Review of a nanobody against a Toprim domain protein

A helix glutamate, its acidic side chain lying near a tyrosine from the adjoining loop, marked the site on this target, a Toprim domain-containing protein from Candidatus Woesearchaeota. The binder was a 113-residue nanobody. All structures were predicted, and every change in binding was calculated from them rather than measured.

Target sequence, possibly one domain of the protein: MRKIQNIKMFYTQQELLELLNKIKEEDILIIVEGKKDKAALENFEIKNIKILNGKDIWNRCEEIAQNNEEVIILTDFDKKGKELYSKIAKNCEKLGIKVNKIYREQLQKHTKLSHIEGLKTYMENLE

Starting nanobody, numbered sequentially rather than by an antibody scheme: QVQLQESGGGLVQAGGSLRLSCAASGNISSILSMGWYRQAPGKEREFVAAIIGATAIEYADSVKGRFTISRDNAKNTVYLQMNSLKPEDTAVYYCASNYGDYWGQGTQVTVSS

In silico complex, binder last:
């Protein structure tokens, strides 16, 4: 069914802002790679963020599981970010945490963003 | 896990109007945008209109000023009001979520001269 659509249809500035506003409204815990990624999201008033940078992922996910049934993982879209995503997602799933994939997938499909830290600049250059 | 059901298609004379509806069910929380596409015989499916959130609306140039997309969030339904219809608007119209993640089965719109 999806074979005919150009998956490279990219969000306008207004569309990306609406997606970011929906992330803010959901208030689901967001896992990012580092402090610059966290700061980038905070520019858009998204505040429920935890940094997870690769060490001791299981124990960090156990801490997350105590208060969270669902997470969004926003690591970078390059090779390293995808590898970190897979590690975090596997551990979250083993601990019964739902990994909400919709926002990451939509950003990956409909933006040229490669690094979360660049979100503000990317947004500013959109129409 | 998402089902989309179109309705409202039919036969109409040029200059006339139709209103299409697309009701969504299933995993509603995964739907960030809803939109309309169309496919005429022998042509590729083309974008018509989409709505994301409350304010982000996009139209194909060929339908701007004639078609209006709107959304009723309480009913999980999106609408396409099609005015000033032309024979070239004849197509099967498809509802899609998230720019093509899920598709309805389509509804035929035929505009006669």
């Amino acid at each position: 069914m999806r074979k005919i659509q150009n998956i490279k249809m990219f969000y306008t500035q207004q569309e990306l802002l609406e997606l970011l506003n929906k992330i803010k409204e959901e208030d689901i815990l967001i896992i990012v790679e580092g402090k610059k990624d966290k700061a980038a999201l905070e520019n858009f008033e998204i505040k429920n963020i935890k940094i997870l940078n690769g060490k001791d992922i299981w124990n960090r996910c156990e801490e997350i599981a105590q208060n969270n049934e669902e997470v969004i993982i926003l690591t970078d879209f390059d090779k390293k970010g995808k590898e970190l995503y897979s590690k975090i997602a596997k551990n979250c799933e083993k601990l019964g945490i739902k990994v909400n994939k919709i926002y990451r997938e939509q950003l990956q499909k409909h933006t040229k963003l490669s690094h979360i830290e660049g979100l503000k600049t990317y947004m500013e250059n959109l129409e | 896990q998402v089902q989309l059901q179109e309705s409202g298609g039919g036969l109409v004379q040029a200059g006339g109007s139709l209103r299409l509806s697309c009701a969504a069910s299933g995993n509603i929380s995964s739907i960030l945008s809803m939109g309309w596409y169309r496919q005429a015989p022998g042509k590729e499916r083309e974008f018509v209109a989409a709505i994301i959130g409350a304010t982000a609306i996009e139209y194909a140039d060929s339908v701007k000023g004639r078609f209006t997309i709107s959304r009723d969030n309480a009913k999980n339904t999106v609408y396409l009001q099609m005015n000033s219809l032309k024979p070239e608007d004849t197509a099967v119209y498809y509802c899609a979520s998230n720019y093509g993640d899920y598709w309805g089965q389509g509804t035929q719109v035929t505009v006669s001269s």

At the start, binder Y99 in CDR3 hydrogen-bonded to that glutamate, target E15, while CDR2 lay along the same helix. Binder L32 in CDR1 rested against target K22, I102, Y103 and Q106. Each mutant was built on and compared with the reference, the leading design at that point.

Mutant 1. With A54N in CDR2, the modelled interface deteriorated. The alanine had only grazed target E18, and the asparagine found no lasting partner. Neighbouring binder T55 lost its side-chain hydrogen bond to target Q14 and its backbone bond to E18, suggesting that the larger residue disturbed the turn.

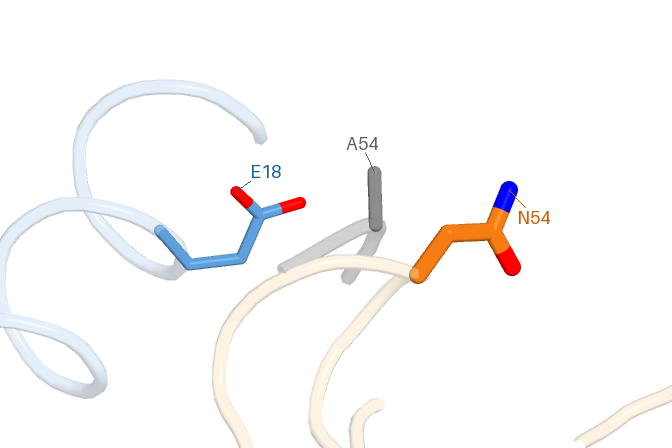
A54N is shown near target E18, with the old side chain gray, the new one orange and target residues blue. In every panel, a dashed line is a polar contact in that particular model; the description keeps to bonds found in a majority of the models.

Mutant 2. S30I in CDR1 and A54G in CDR2 were together predicted to bind much more weakly. The original residues had only brushed target I102 and E18, respectively, yet the mutant could not be placed reliably. Such light contacts did not explain the loss, and neither mutation could be singled out.

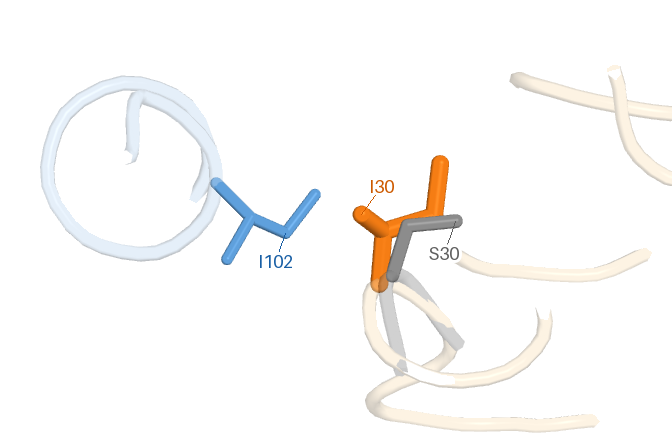
S30I is overlaid on the earlier design's pose, near target I102.

Mutant 3. I52L in CDR2 improved the modelled interface greatly and became the reference. Leucine kept the isoleucine's contacts with target Y11 and E15 and also reached E18. Branching one carbon farther from the backbone probably fitted it better against the aromatic ring and the glutamates' nonpolar stems. Elsewhere, binder W103 met target I4, while binder T55 gave up its side-chain bond to Q14.

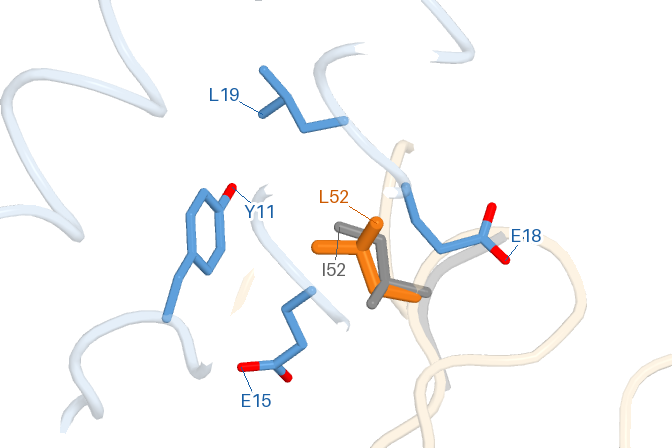
I52L is shown with target Y11, E15, E18 and L19.

Mutant 4. Y99P in CDR3 was predicted to bind far more weakly. The tyrosine had lain against target M9, Y11, E15 and H110 and hydrogen-bonded to E15, whereas the proline mutant had no dependable docking position. Proline lacks both the aromatic ring and the hydroxyl, and may also have distorted the loop.

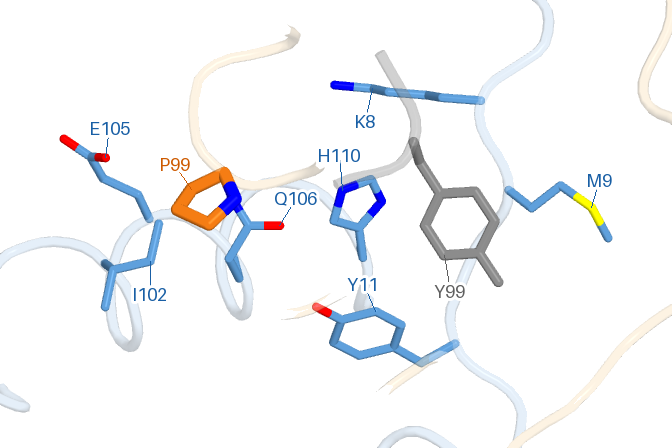
Y99P is overlaid on the earlier pose, with target residues including M9, Y11 and H110.

Mutant 5. Under G53H in CDR2 and Y99M in CDR3, the modelled interface deteriorated sharply. Histidine, replacing a glycine that skimmed target E18, touched K22 and hydrogen-bonded to E25. Methionine retained target M9 and Y11 but lost E15 and H110. The nanobody shifted: its Y37 gained M9, but its L52, T55 and A56 lost contacts with Y11, Q14 and E15, respectively. The new contacts apparently did not compensate, though either mutation could have caused the shift.

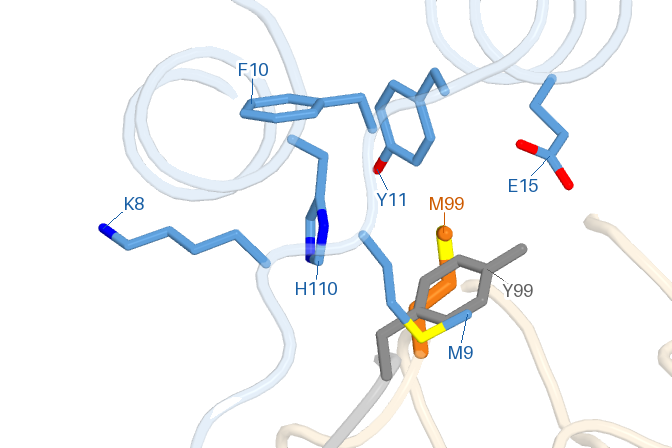
Y99M is shown with target residues including M9, Y11, E15 and H110.

Mutant 6. L52H was predicted to bind much more weakly. Of the leucine's target partners, histidine kept E15 and lost Y11 and E18. Binder W103 also left target I4, although binder S30 settled against I102. A flat, polar ring seemed a poor substitute for leucine's nonpolar branches.

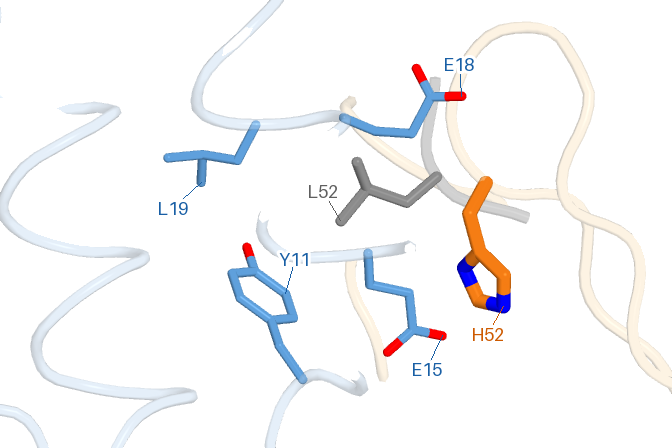
L52H is shown with target Y11, E15, E18 and L19.

Mutant 7. Pairing T55F in CDR2 with D101N in CDR3 made the modelled interface deteriorate markedly. Phenylalanine leaned on target Q14 and E18 and kept the backbone bond to Q14, but lost threonine's hydrogen bonding to E18. Asparagine traded aspartate's salt bridge with target K109 for a hydrogen bond and no longer bonded to Q106, which binder L32 also left. Either polar loss could have been costly.

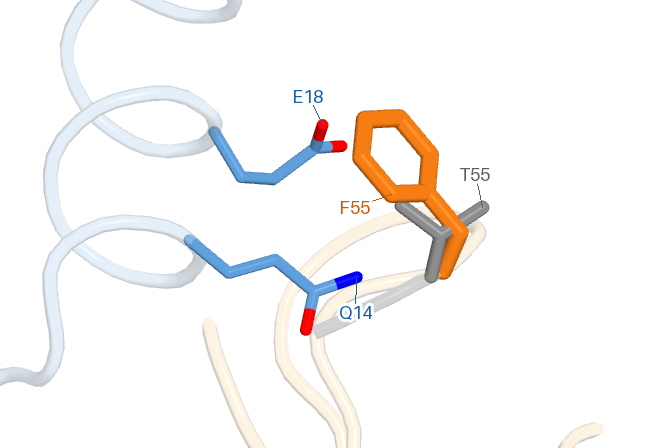
T55F is shown with target Q14 and E18.

Mutant 8. E58R in CDR2 was predicted to bind more tightly and was carried forward. The glutamate had touched target T12 while holding its negative charge near E15. Arginine formed a salt bridge with E15, lay against M9 and hydrogen-bonded to the F10 backbone, and binder S30 gained target I102. Turning repulsion into attraction was the likeliest reason.

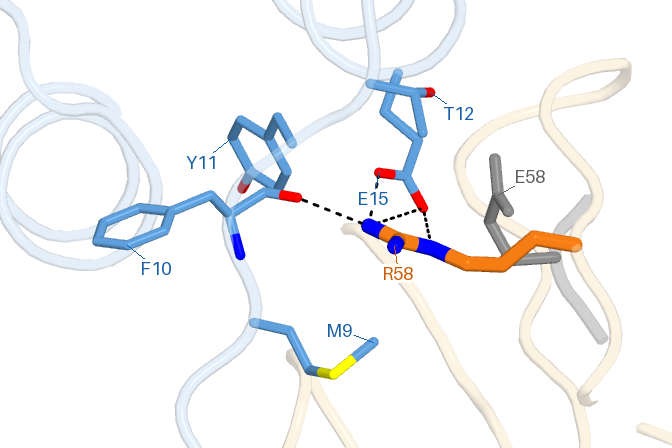
E58R is shown with target M9, F10, Y11, T12 and E15.

Mutant 9. The modelled interface deteriorated with G100A in CDR3. Neither residue made a persistent target contact, but binder L32 lost touch with target L19. The effect was probably indirect, perhaps because the loop needed a backbone shape that glycine adopts more easily.

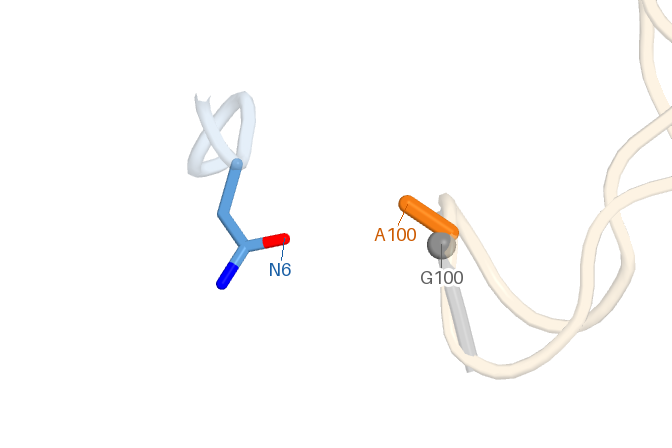
G100A is shown with target N6.

Mutant 10. S30K left predicted binding essentially unchanged, and the reference stood. Serine had rested against target I102, whereas lysine only grazed it and gained no charged partner. Positive charge alone seemed to offer little here.

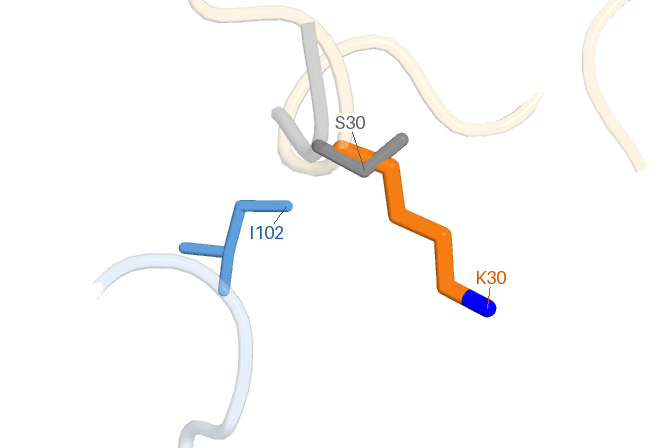
S30K is shown with target I102.

Mutant 11. After I57T in CDR2, the modelled interface held steady, and the mutation was not kept. Both residues had only marginal contact with target Q14, which probably explained why a smaller, more polar side chain was tolerated.

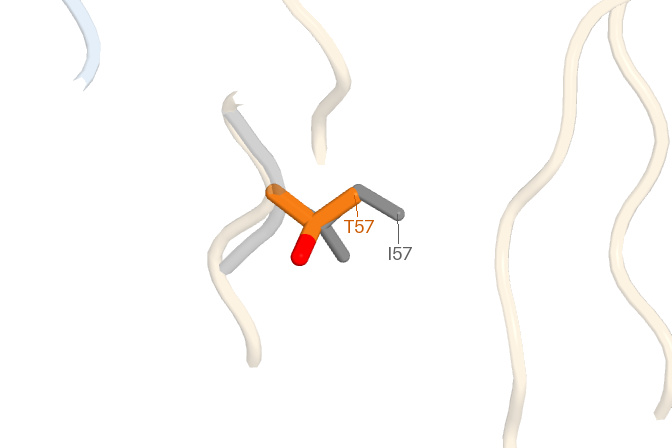
I57T is shown with no target residue close enough to draw.

Mutant 12. L32H in CDR1, combined with N98G in CDR3, was predicted to bind far more weakly. Leucine had nestled among target L19, K22, I102, Y103 and Q106, and asparagine had touched Q106. The mutant had no trustworthy placement. A polar ring in that largely nonpolar patch or a looser CDR3 could each have been responsible.

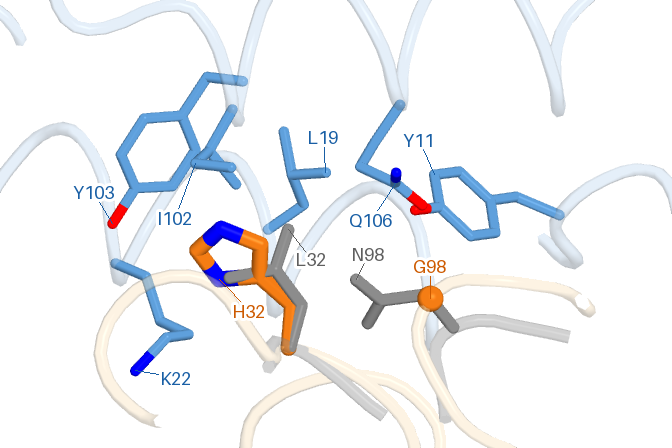
L32H and N98G are overlaid on the earlier pose, with target Y11, L19, K22, I102, Y103 and Q106.

Mutant 13. G53N and A56R, both in CDR2, brought a large deterioration in the modelled interface. Glycine had skimmed target E18, and alanine had sat against Q14, E15 and E18. The mutant's position was left uncertain. Although arginine complements glutamate in charge, the turn may have had no room for one or both larger residues.

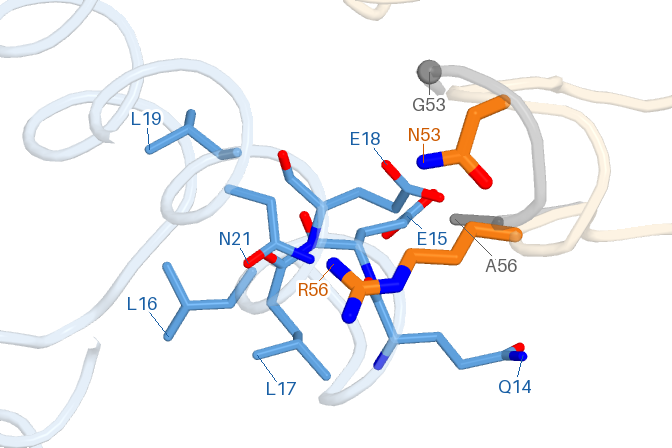
G53N and A56R are overlaid on the earlier pose, with target residues including Q14, E15 and E18.

Mutant 14. S30R and L32I in CDR1 improved the modelled interface, and the pair entered the reference. Arginine exchanged serine's contact with target I102 for a salt bridge to E105, which lysine had not made. Isoleucine kept all of leucine's partners, and binder T55 regained its side-chain bond to target Q14. The bridge was a plausible contributor, but neither mutation was tested alone.

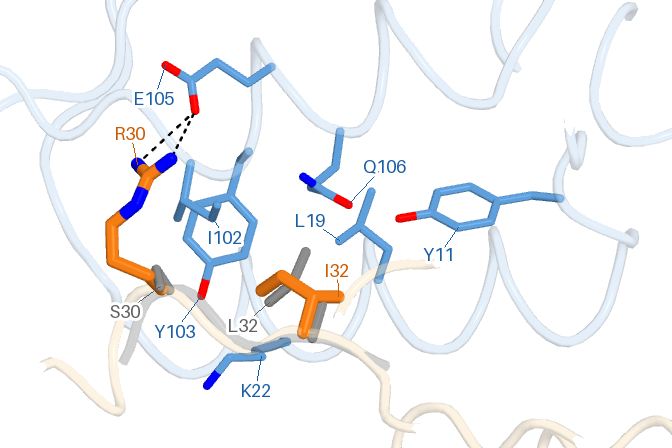
S30R and L32I are shown with target residues including L19, K22, I102, Y103, E105 and Q106.

Mutant 15. L52M with Y99K was predicted to bind more weakly. Methionine kept leucine's contacts and added target L19. Lysine retained target M9, Y11 and H110 and replaced tyrosine's packing and hydrogen bond at E15 with a salt bridge. Binder R45 gained target I4 and I7, while binder T55 swapped its backbone bond to Q14 for simple contact. The flexible replacements may have fitted less firmly, but the contacts did not clearly explain the loss.

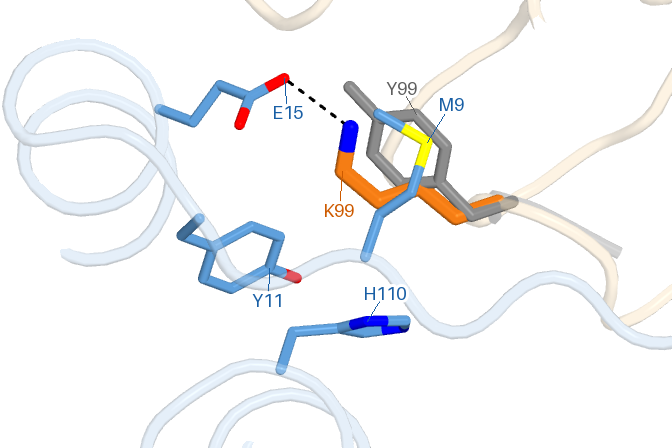
Y99K is shown with target M9, Y11, E15 and H110.

Mutant 16. I32V made no appreciable difference to predicted binding and was not adopted. The shorter valine kept target L19, K22 and Q106 but lost I102 and Y103, while binder R45 gained I4. The position appeared to tolerate a smaller aliphatic residue.

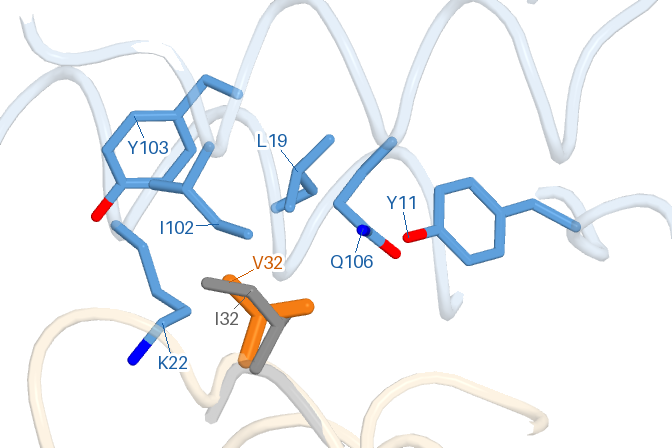
I32V is shown with target Y11, L19, K22, I102, Y103 and Q106.

The best design was mutant 14, carrying S30R, L32I, I52L and E58R. Its interface was modelled with confidence, and it was predicted to bind far more tightly than the starting nanobody.

Final sequence: QVQLQESGGGLVQAGGSLRLSCAASGNISRIISMGWYRQAPGKEREFVAAILGATAIRYADSVKGRFTISRDNAKNTVYLQMNSLKPEDTAVYYCASNYGDYWGQGTQVTVSS

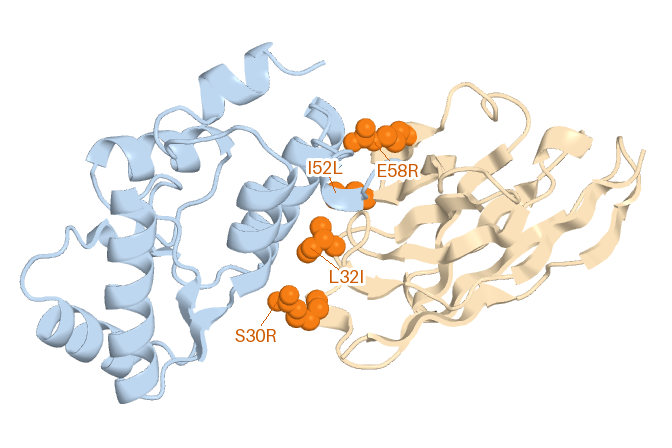
The final complex is shown with the target pale blue, the binder pale orange and the mutated side chains as orange spheres.

The predictions favored a binder built around target E15 and Y11, with leucine at binder position 52 for shape, arginine at 58 for charge and tyrosine at 99 to combine packing with a hydrogen bond. A second patch, around target L19, K22 and Q106, suited an aliphatic residue at binder 32. On evidence from paired mutations, the predictions also favored binder R30 facing target E105, D101 facing K109 and T55 hydrogen-bonding to Q14 and E18.

The changes to avoid, by these predictions, were an acid at binder 58, histidine at 52, replacement of Y99 and enlargement of A54 or G100. Added bulk at binder 53 and 56 was also suspect, though it was tried only in double mutants.